The target was a putative pterin-4-alpha-carbinolamine dehydratase from Pseudomonadota.

Target sequence: MVTLAQEPCGRGQLAAALSETEIGALLDQVPAWRREGGRLVRDFAFADYHHTMAFVNAVAGVAHGCDHHPVLVVRYGSCRVEYTTHDCAGLSRKDFICAARVDELHPGCE

Starting binder: PVPFAFRPPEGEDFELTIRWDPALDEVYVEVTNPEVTLDPPAMRFYRVISEEERDGRRYYRLRRAQ

Here is the predicted structure of the unmutated complex.
């Protein structure tokens, strides 16, 4: 079984709107993320602006690879990542795959 | 390289909201503090297509330099 982060997500995959049951199951796979205003959201904290911007650029790389881009809200020592699927006006599996890939960036980890 | 950076004011007195438009190869940035500027090295990788000020915020439209 492939992990959520390993699922194909690139160009050509259209995201369909998920049911509430499907969203609940997927949230269990990305427990650090939450729903807020119809979006999938996680806040990341960093020691300084240098690390914050390095993370922002790493997330951009994930977004390009998925052909699916989040909204980022950036402060000196933090970055909020917000995923949604405009085409379905809600959440799709693509949002969760990308969220799982962002989690794998492991800023400051081994 | 640093393909995307802004020079901060001192402290945490700013917020950037960043959105991508991959179809146009553009980046939209909304800034709550006009003292935040593009980092000069980052200007080698992006060009400012437009810059507007609305509702006390500044909005950048950037395109990746080719």
């Amino acid at each position: 079984m492939v992990t959520l982060a390993q699922e194909p997500c690139g160009r050509g995959q259209l995201a369909a709107a998920l049911s509430e049951t499907e969203i609940g199951a997927l949230l269990d796979q990305v427990p650090a993320w939450r729903r807020e205003g119809g979006r999938l959201v996680r806040d990341f904290a960093f020691a300084d602006y240098h690390h914050t911007m390095a993370f922002v650029n790493a997330v951009a790389g994930v977004a390009h690879g998925c052909d699916h881009h989040p909204v980022l809200v950036v402060r000196y020592g933090s970055c909020r990542v917000e995923y949604t699927t405009h085409d379905c006006a809600g959440l799709s599996r693509k949002d969760f795959i990308c969220a799982a890939r962002v989690d794998e960036l492991h800023p400051g980890c081994e | 390289p640093v393909p995307f950076a802004f020079r901060p004011p001192e402290g945490e007195d700013f917020e950037l909201t960043i959105r991508w438009d991959p179809a146009l190869d553009e980046v939209y940035v909304e800034v709550t503090n006009p003292e935040v500027t593009l980092d000069p090295p980052a200007m080698r990788f992006y060009r400012v297509i437009s810059e507007e000020e609305r509702d006390g915020r500044r909005y950048y439209r950037l395109r990746r330099a080719q």

All structures and effects on binding described here were predicted by computation, and none was measured.

## Design 1

Changing the binder from L to I at position 16 was expected to leave binding much the same. Both residues, in the binder's first strand, formed a backbone hydrogen bond with target V74. Isoleucine lost leucine's packing against V74, while binder F6 gained contact with target M53, possibly in compensation. The starting binder remained the current lead.

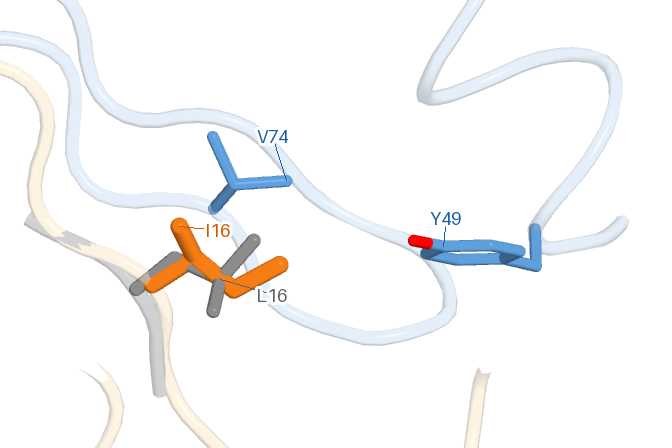
L to I at position 16 beside target Y49 and V74, with the old side chain gray, the new one orange and target residues blue. Here and below, any dashes link polar atoms that lie close in one sampled model; only those that persist from model to model count as bonds in the text.

## Design 2

Together, W to E at position 20 and P to T at position 22 were expected to hurt binding. Binder W20 had rested against target A60, H69 and L72, whereas glutamate reached only H69, to which it hydrogen-bonded. In the following loop, threonine bonded to target D67 and leaned on H69. These polar gains probably could not replace the broad nonpolar surface of tryptophan, and neither change was kept.

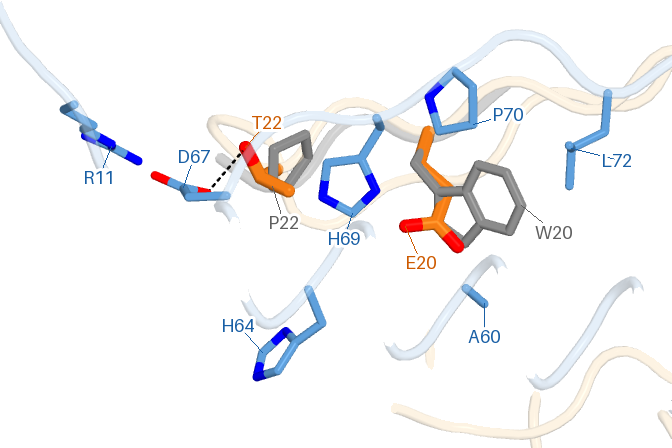
W to E at position 20 and P to T at position 22, with target residues including A60, D67, H69 and L72.

## Design 3

E to S at position 15, with R to N at position 64, was expected neither to help nor to hurt. Serine still touched target R75 but lost glutamate's salt bridge to it and the contact with target V73. In the fourth strand, asparagine gave up the hydrogen bond to target H64. Binder P1 newly met target G61, though this hardly explained why the losses were tolerated. The current lead stood.

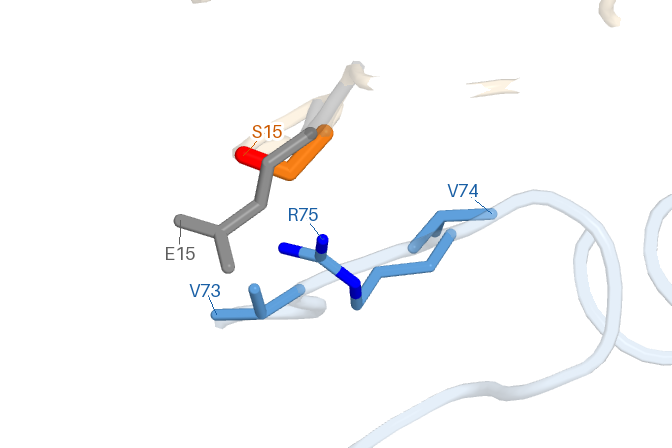
E to S at position 15, near target V73, V74 and R75.

## Design 4

No appreciable effect was predicted for T to L at position 17. Threonine had only grazed V71, L72 and V73 on the target strand, and leucine made firmer contact with V71. The added nonpolar contact apparently counted for little, and the change was set aside.

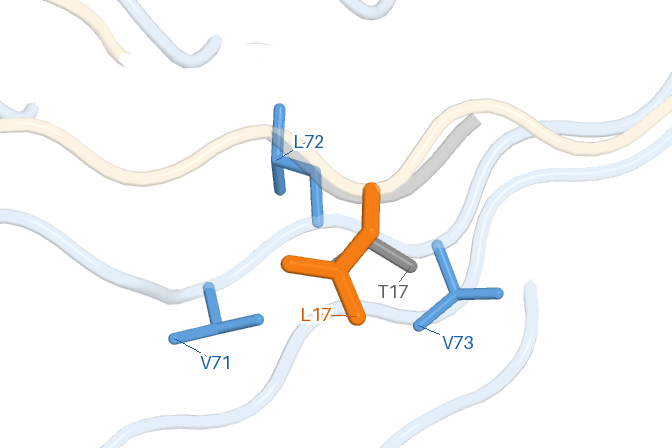
T to L at position 17, opposite target V71, L72 and V73.

## Design 5

This design combined F to L at position 14 with L to W at position 16 and was expected to hurt. Binder F14 had lain against target Y49, R75 and Y76, but the smaller leucine only skimmed the surface. Tryptophan retained the backbone bond and packing with target V74, reached M53 and hydrogen-bonded to Y49. Loss of the ring at position 14 was a plausible cause, although a cost from the bulky tryptophan could not be excluded. Both changes were dropped.

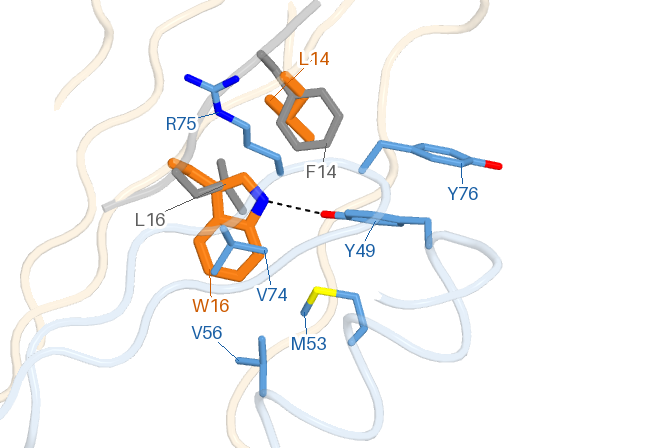
F to L at position 14 and L to W at position 16, with target residues including Y49, M53, V74, R75 and Y76.

## Design 6

Predicted binding held steady with P to V at position 3 and E to N at position 15. Where proline had rested on target N57, valine bonded to it through the backbone and touched A60 on the same helix. Asparagine stayed against target R75 but lacked the salt bridge and the V73 contact. Gains along the helix, including binder F6 against target M53, may have offset those losses. Neither change was retained.

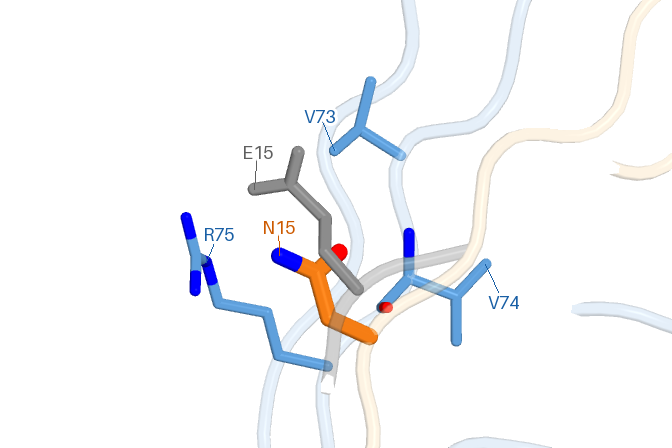
E to N at position 15, alongside target V73, V74 and R75.

## Design 7

P to N at position 3, E to D at position 15 and R to Y at position 64 were jointly expected to make little difference. Binder N3 made a backbone hydrogen bond to target N57, touched A60 and bonded to H64, while aspartate preserved the salt bridge to target R75. Binder Y64 found no lasting partner, but binder Y46 bonded to target H64 and binder F6 met target M53. The contacts seemed redistributed without net benefit, and the current lead was unchanged.

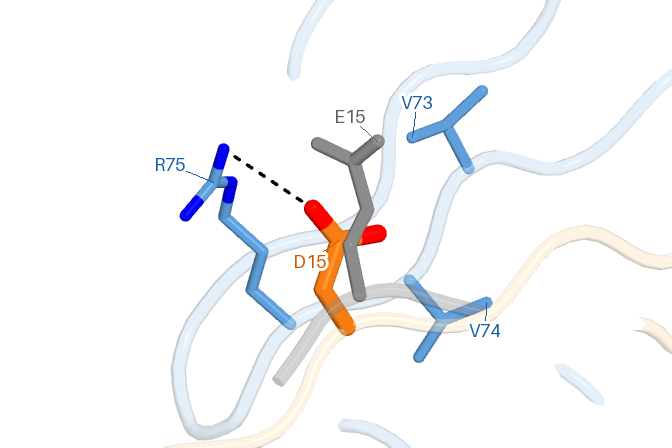
E to D at position 15, with target V73, V74 and R75.

## Design 8

V to P at position 2 and L to F at position 16 were together expected to help. Phenylalanine kept the backbone bond and packing with target V74 and extended to Y49, an aromatic neighbor suited to its ring. Proline lost valine's faint contact with target N57, but may have stiffened the binder's N terminus, where P1 now met target H64. The two contributions could not be separated. This design became the current lead.

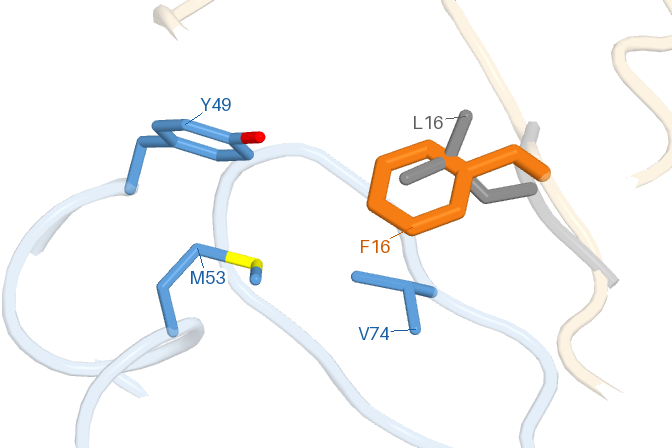
L to F at position 16, among target Y49, M53 and V74.

## Design 9

T to V at position 17 was expected to be neutral. Replacing the hydroxyl with a methyl group turned a glancing approach to the target strand into nonpolar contact with V73. However, binder E12 lost its packing against target Y76, as did binder F16 against target Y49 and V74, perhaps cancelling the gain. The current lead kept threonine.

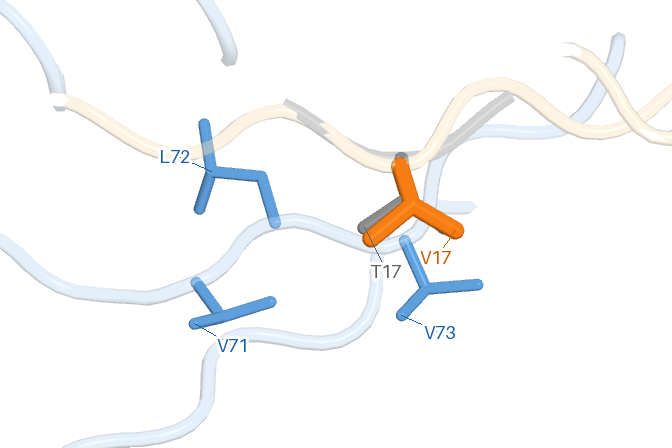
T to V at position 17, facing target V71, L72 and V73.

## Design 10

On its own, E to D at position 15 was expected to hurt. Aspartate maintained the contact and salt bridge with target R75 but no longer reached V73, while binder I18 gained contact with target L72. The shorter side chain may have fitted less well here, and it was not kept. Designs 3, 6 and 7 had lost the V73 contact without a net penalty, so the cost probably depended on the rest of the sequence.

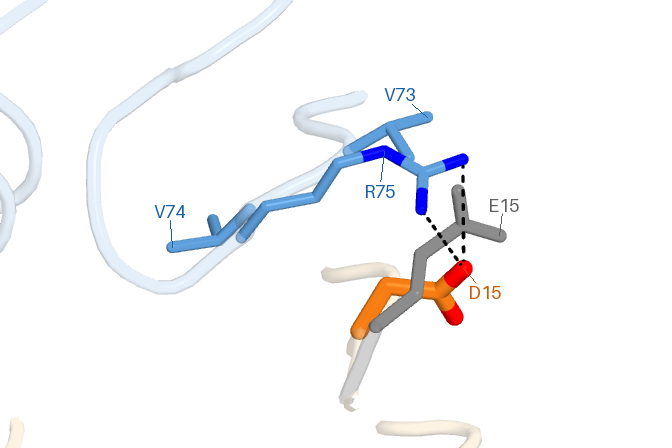
E to D at position 15, next to target V73, V74 and R75.

## Design 11

Exchanging F to H at position 16 left expected binding about level. Histidine preserved both interactions with target V74 and replaced ring packing against Y49 with a hydrogen bond, while the backbone of binder F6 lost its own bond to that tyrosine. The site appeared to accept a polar ring without profiting from it, and the current lead stayed in place.

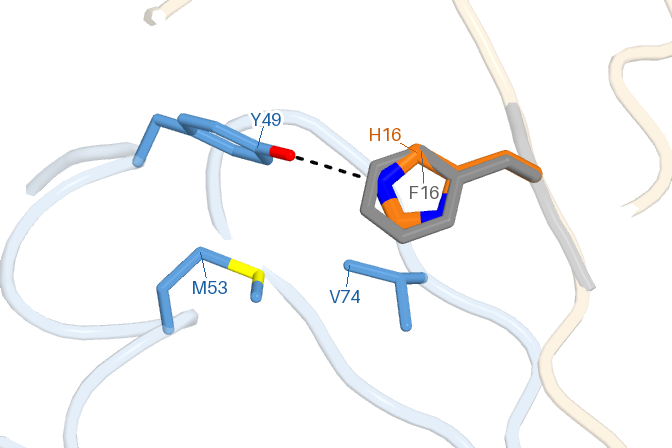
F to H at position 16, with target Y49, M53 and V74.

## Design 12

F to H at position 4 was expected to hurt greatly. The backbone hydrogen bond from this loop residue to target N57 disappeared, histidine held no stable contact, and the binder shifted. Binder P1, F6 and E12 lost their respective interactions with target H64, Y49 and Y76, while binder F16, I18 and A42 gained ones with target M53, L72 and N57. Phenylalanine may have held the loop in position in a way the more polar ring could not. The change was discarded.

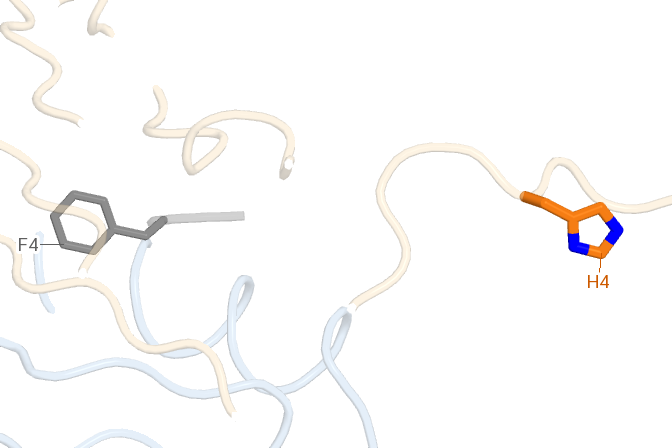
F to H at position 4, with the old binder overlaid on the new pose and no target residue near enough to draw.

## Design 13

E to H at position 12 was expected to have no real effect. Both residues lay against target Y76 from the binder's loop, suggesting that this contact did not require a negative charge. The current lead was retained.

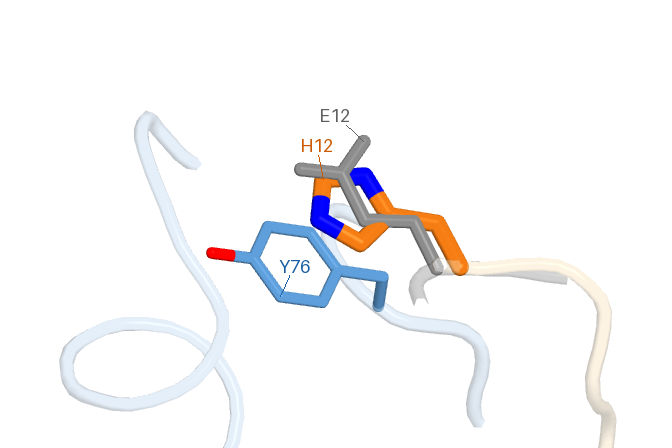
E to H at position 12, beside target Y76.

## Design 14

Changing F to S at position 4 was expected to hurt severely. Serine lost the backbone bond to target N57 and merely brushed Y49. Binder P1 left target H64 and binder F6 lost its bond to target Y49, although binder P8, F16 and I18 gained contacts with target Y76, M53 and L72, respectively. As with histidine, the result suggested that the loop relied on a large nonpolar side chain, a role that its backbone contact alone did not explain. Phenylalanine stayed.

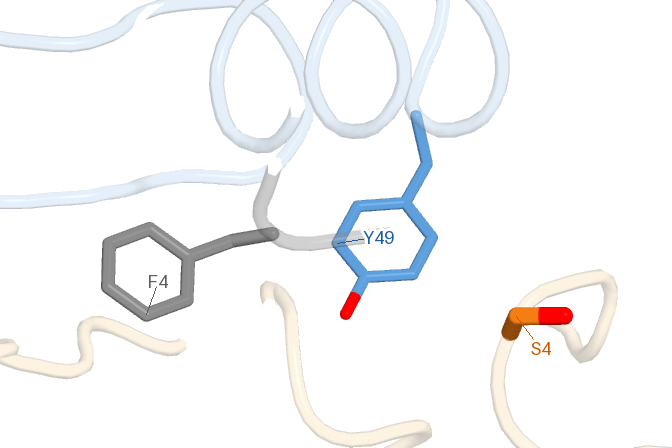
F to S at position 4 near target Y49, with the old binder overlaid on the new pose.

## Design 15

Pairing F to L at position 14 with E to D at position 15 was expected to hurt substantially. Leucine touched target Y49 and Y76 but not R75, and aspartate kept its salt bridge but lost target V73. Binder E12 also parted from target Y76. The penalty exceeded that of aspartate alone, suggesting that leucine could not match a flat ring lying among two tyrosines and an arginine. Neither change was carried forward.

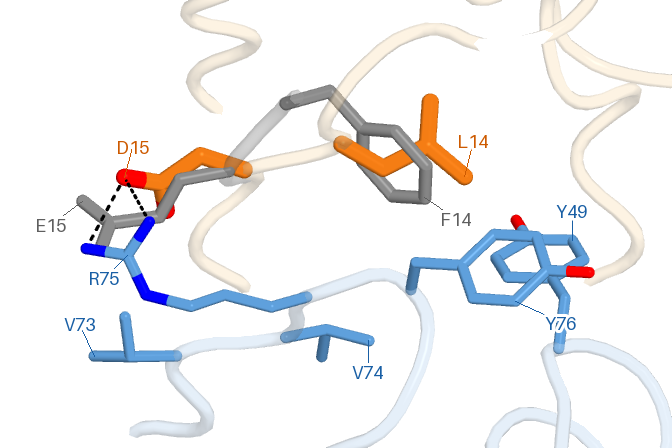
F to L at position 14 and E to D at position 15, with target Y49, V73, V74, R75 and Y76.

## Design 16

I to F at position 18 and R to L at position 19 were expected to hurt by a wide margin. In the current lead, I18 paired its backbone with target L72 and R19 lay against target V71. The altered binder could not be placed reliably, so its contacts were unknown. A bulky ring might have crowded the paired strands, but the loss of arginine could also have mattered. Both changes were rejected.

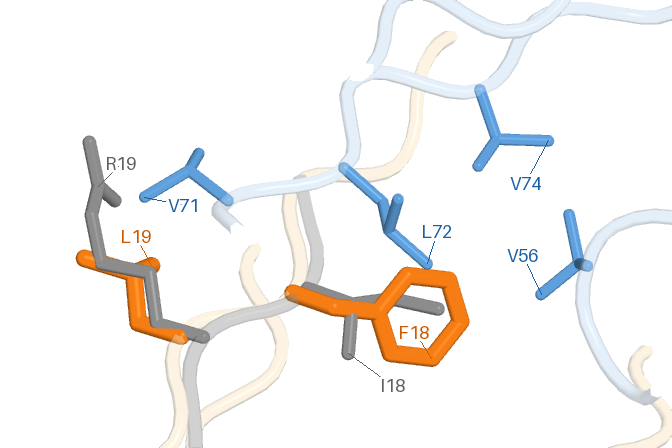
I to F at position 18 and R to L at position 19, with target V56, V71, L72 and V74.

## Design 17

In combination, E to N at position 12, T to V at position 17 and P to S at position 22 were expected to help. Asparagine maintained contact with target Y76, valine engaged target V73, and serine gave up proline's contact with target H69. Elsewhere, binder P2 and P3 settled against target N57 and binder F16 reached target M53. Binder P1 left target H64, and binder F6 and P8 lost their interactions with target Y49. Valine alone had been neutral, so the benefit presumably involved one or both loop changes. All three entered the current lead.

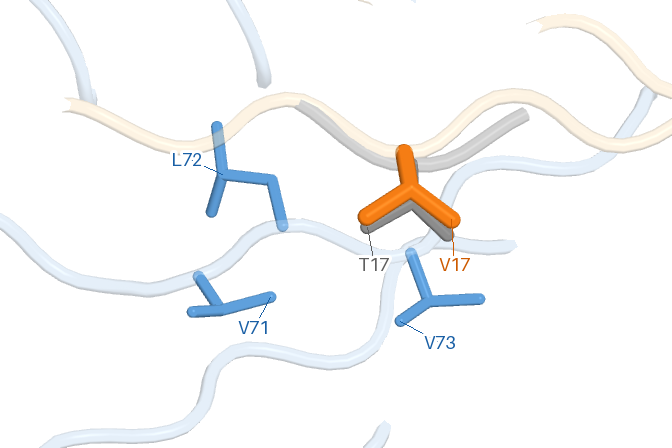
T to V at position 17, across from target V71, L72 and V73.

## Design 18

F to I at position 16 was expected to help. Isoleucine kept the backbone bond with target V74 but lost the ring's packing against M53 and V74, so the contacts did not explain the gain. A beta-branched residue may have favored the strand conformation, although isoleucine had offered no advantage over leucine in the starting binder. The change was kept.

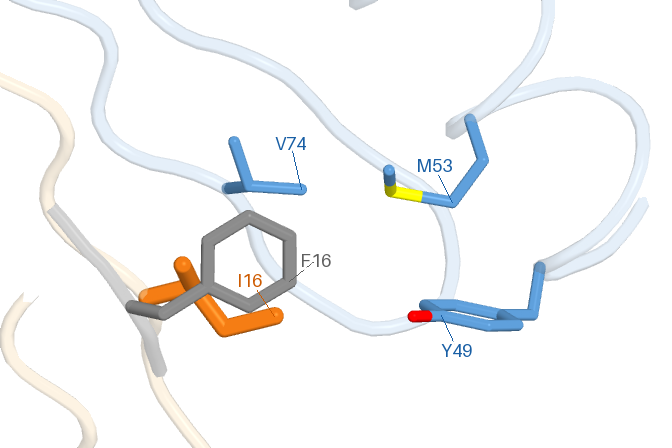
F to I at position 16, near target Y49, M53 and V74.

## Final design and target preferences

Design 18 was the best overall, with a confidently modelled interface and far better predicted binding than the start. It differed from the start by V to P at position 2, E to N at position 12, L to I at position 16, T to V at position 17 and P to S at position 22.

Final binder: PPPFAFRPPEGNDFEIVIRWDSALDEVYVEVTNPEVTLDPPAMRFYRVISEEERDGRRYYRLRRAQ

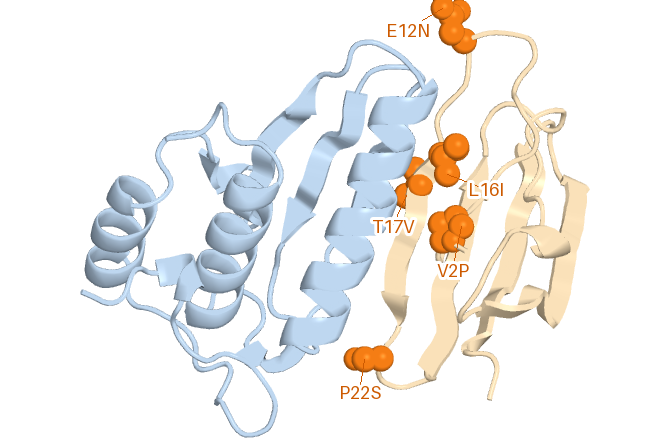
The final complex, with the target pale blue, the binder pale orange and side chains that differ from the start as orange spheres.

The predictions favored a binder strand paired with the target's strand, through backbone bonds from positions 16 and 18 to target V74 and L72. Isoleucine suited both positions in the final sequence, although position 16 accepted several side chains. Three aromatic binder residues appeared to support this pairing: F4 in the loop bonded to target N57, F14 against target Y49, R75 and Y76, and W20 against target A60, H69, P70 and L72. Glutamate was the safest choice at position 15, reaching both target V73 and R75, while position 12 tolerated varied polar residues.

The predictions disfavored small or polar replacements for F4 and, in the one isolated comparison, aspartate at position 15. On the evidence of paired changes, they also argued against leucine at 14, glutamate at 20, and phenylalanine at 18 with leucine at 19. Overall, they favored preserving the paired strand and its aromatic supports over simply adding bulk or hydrogen bonds.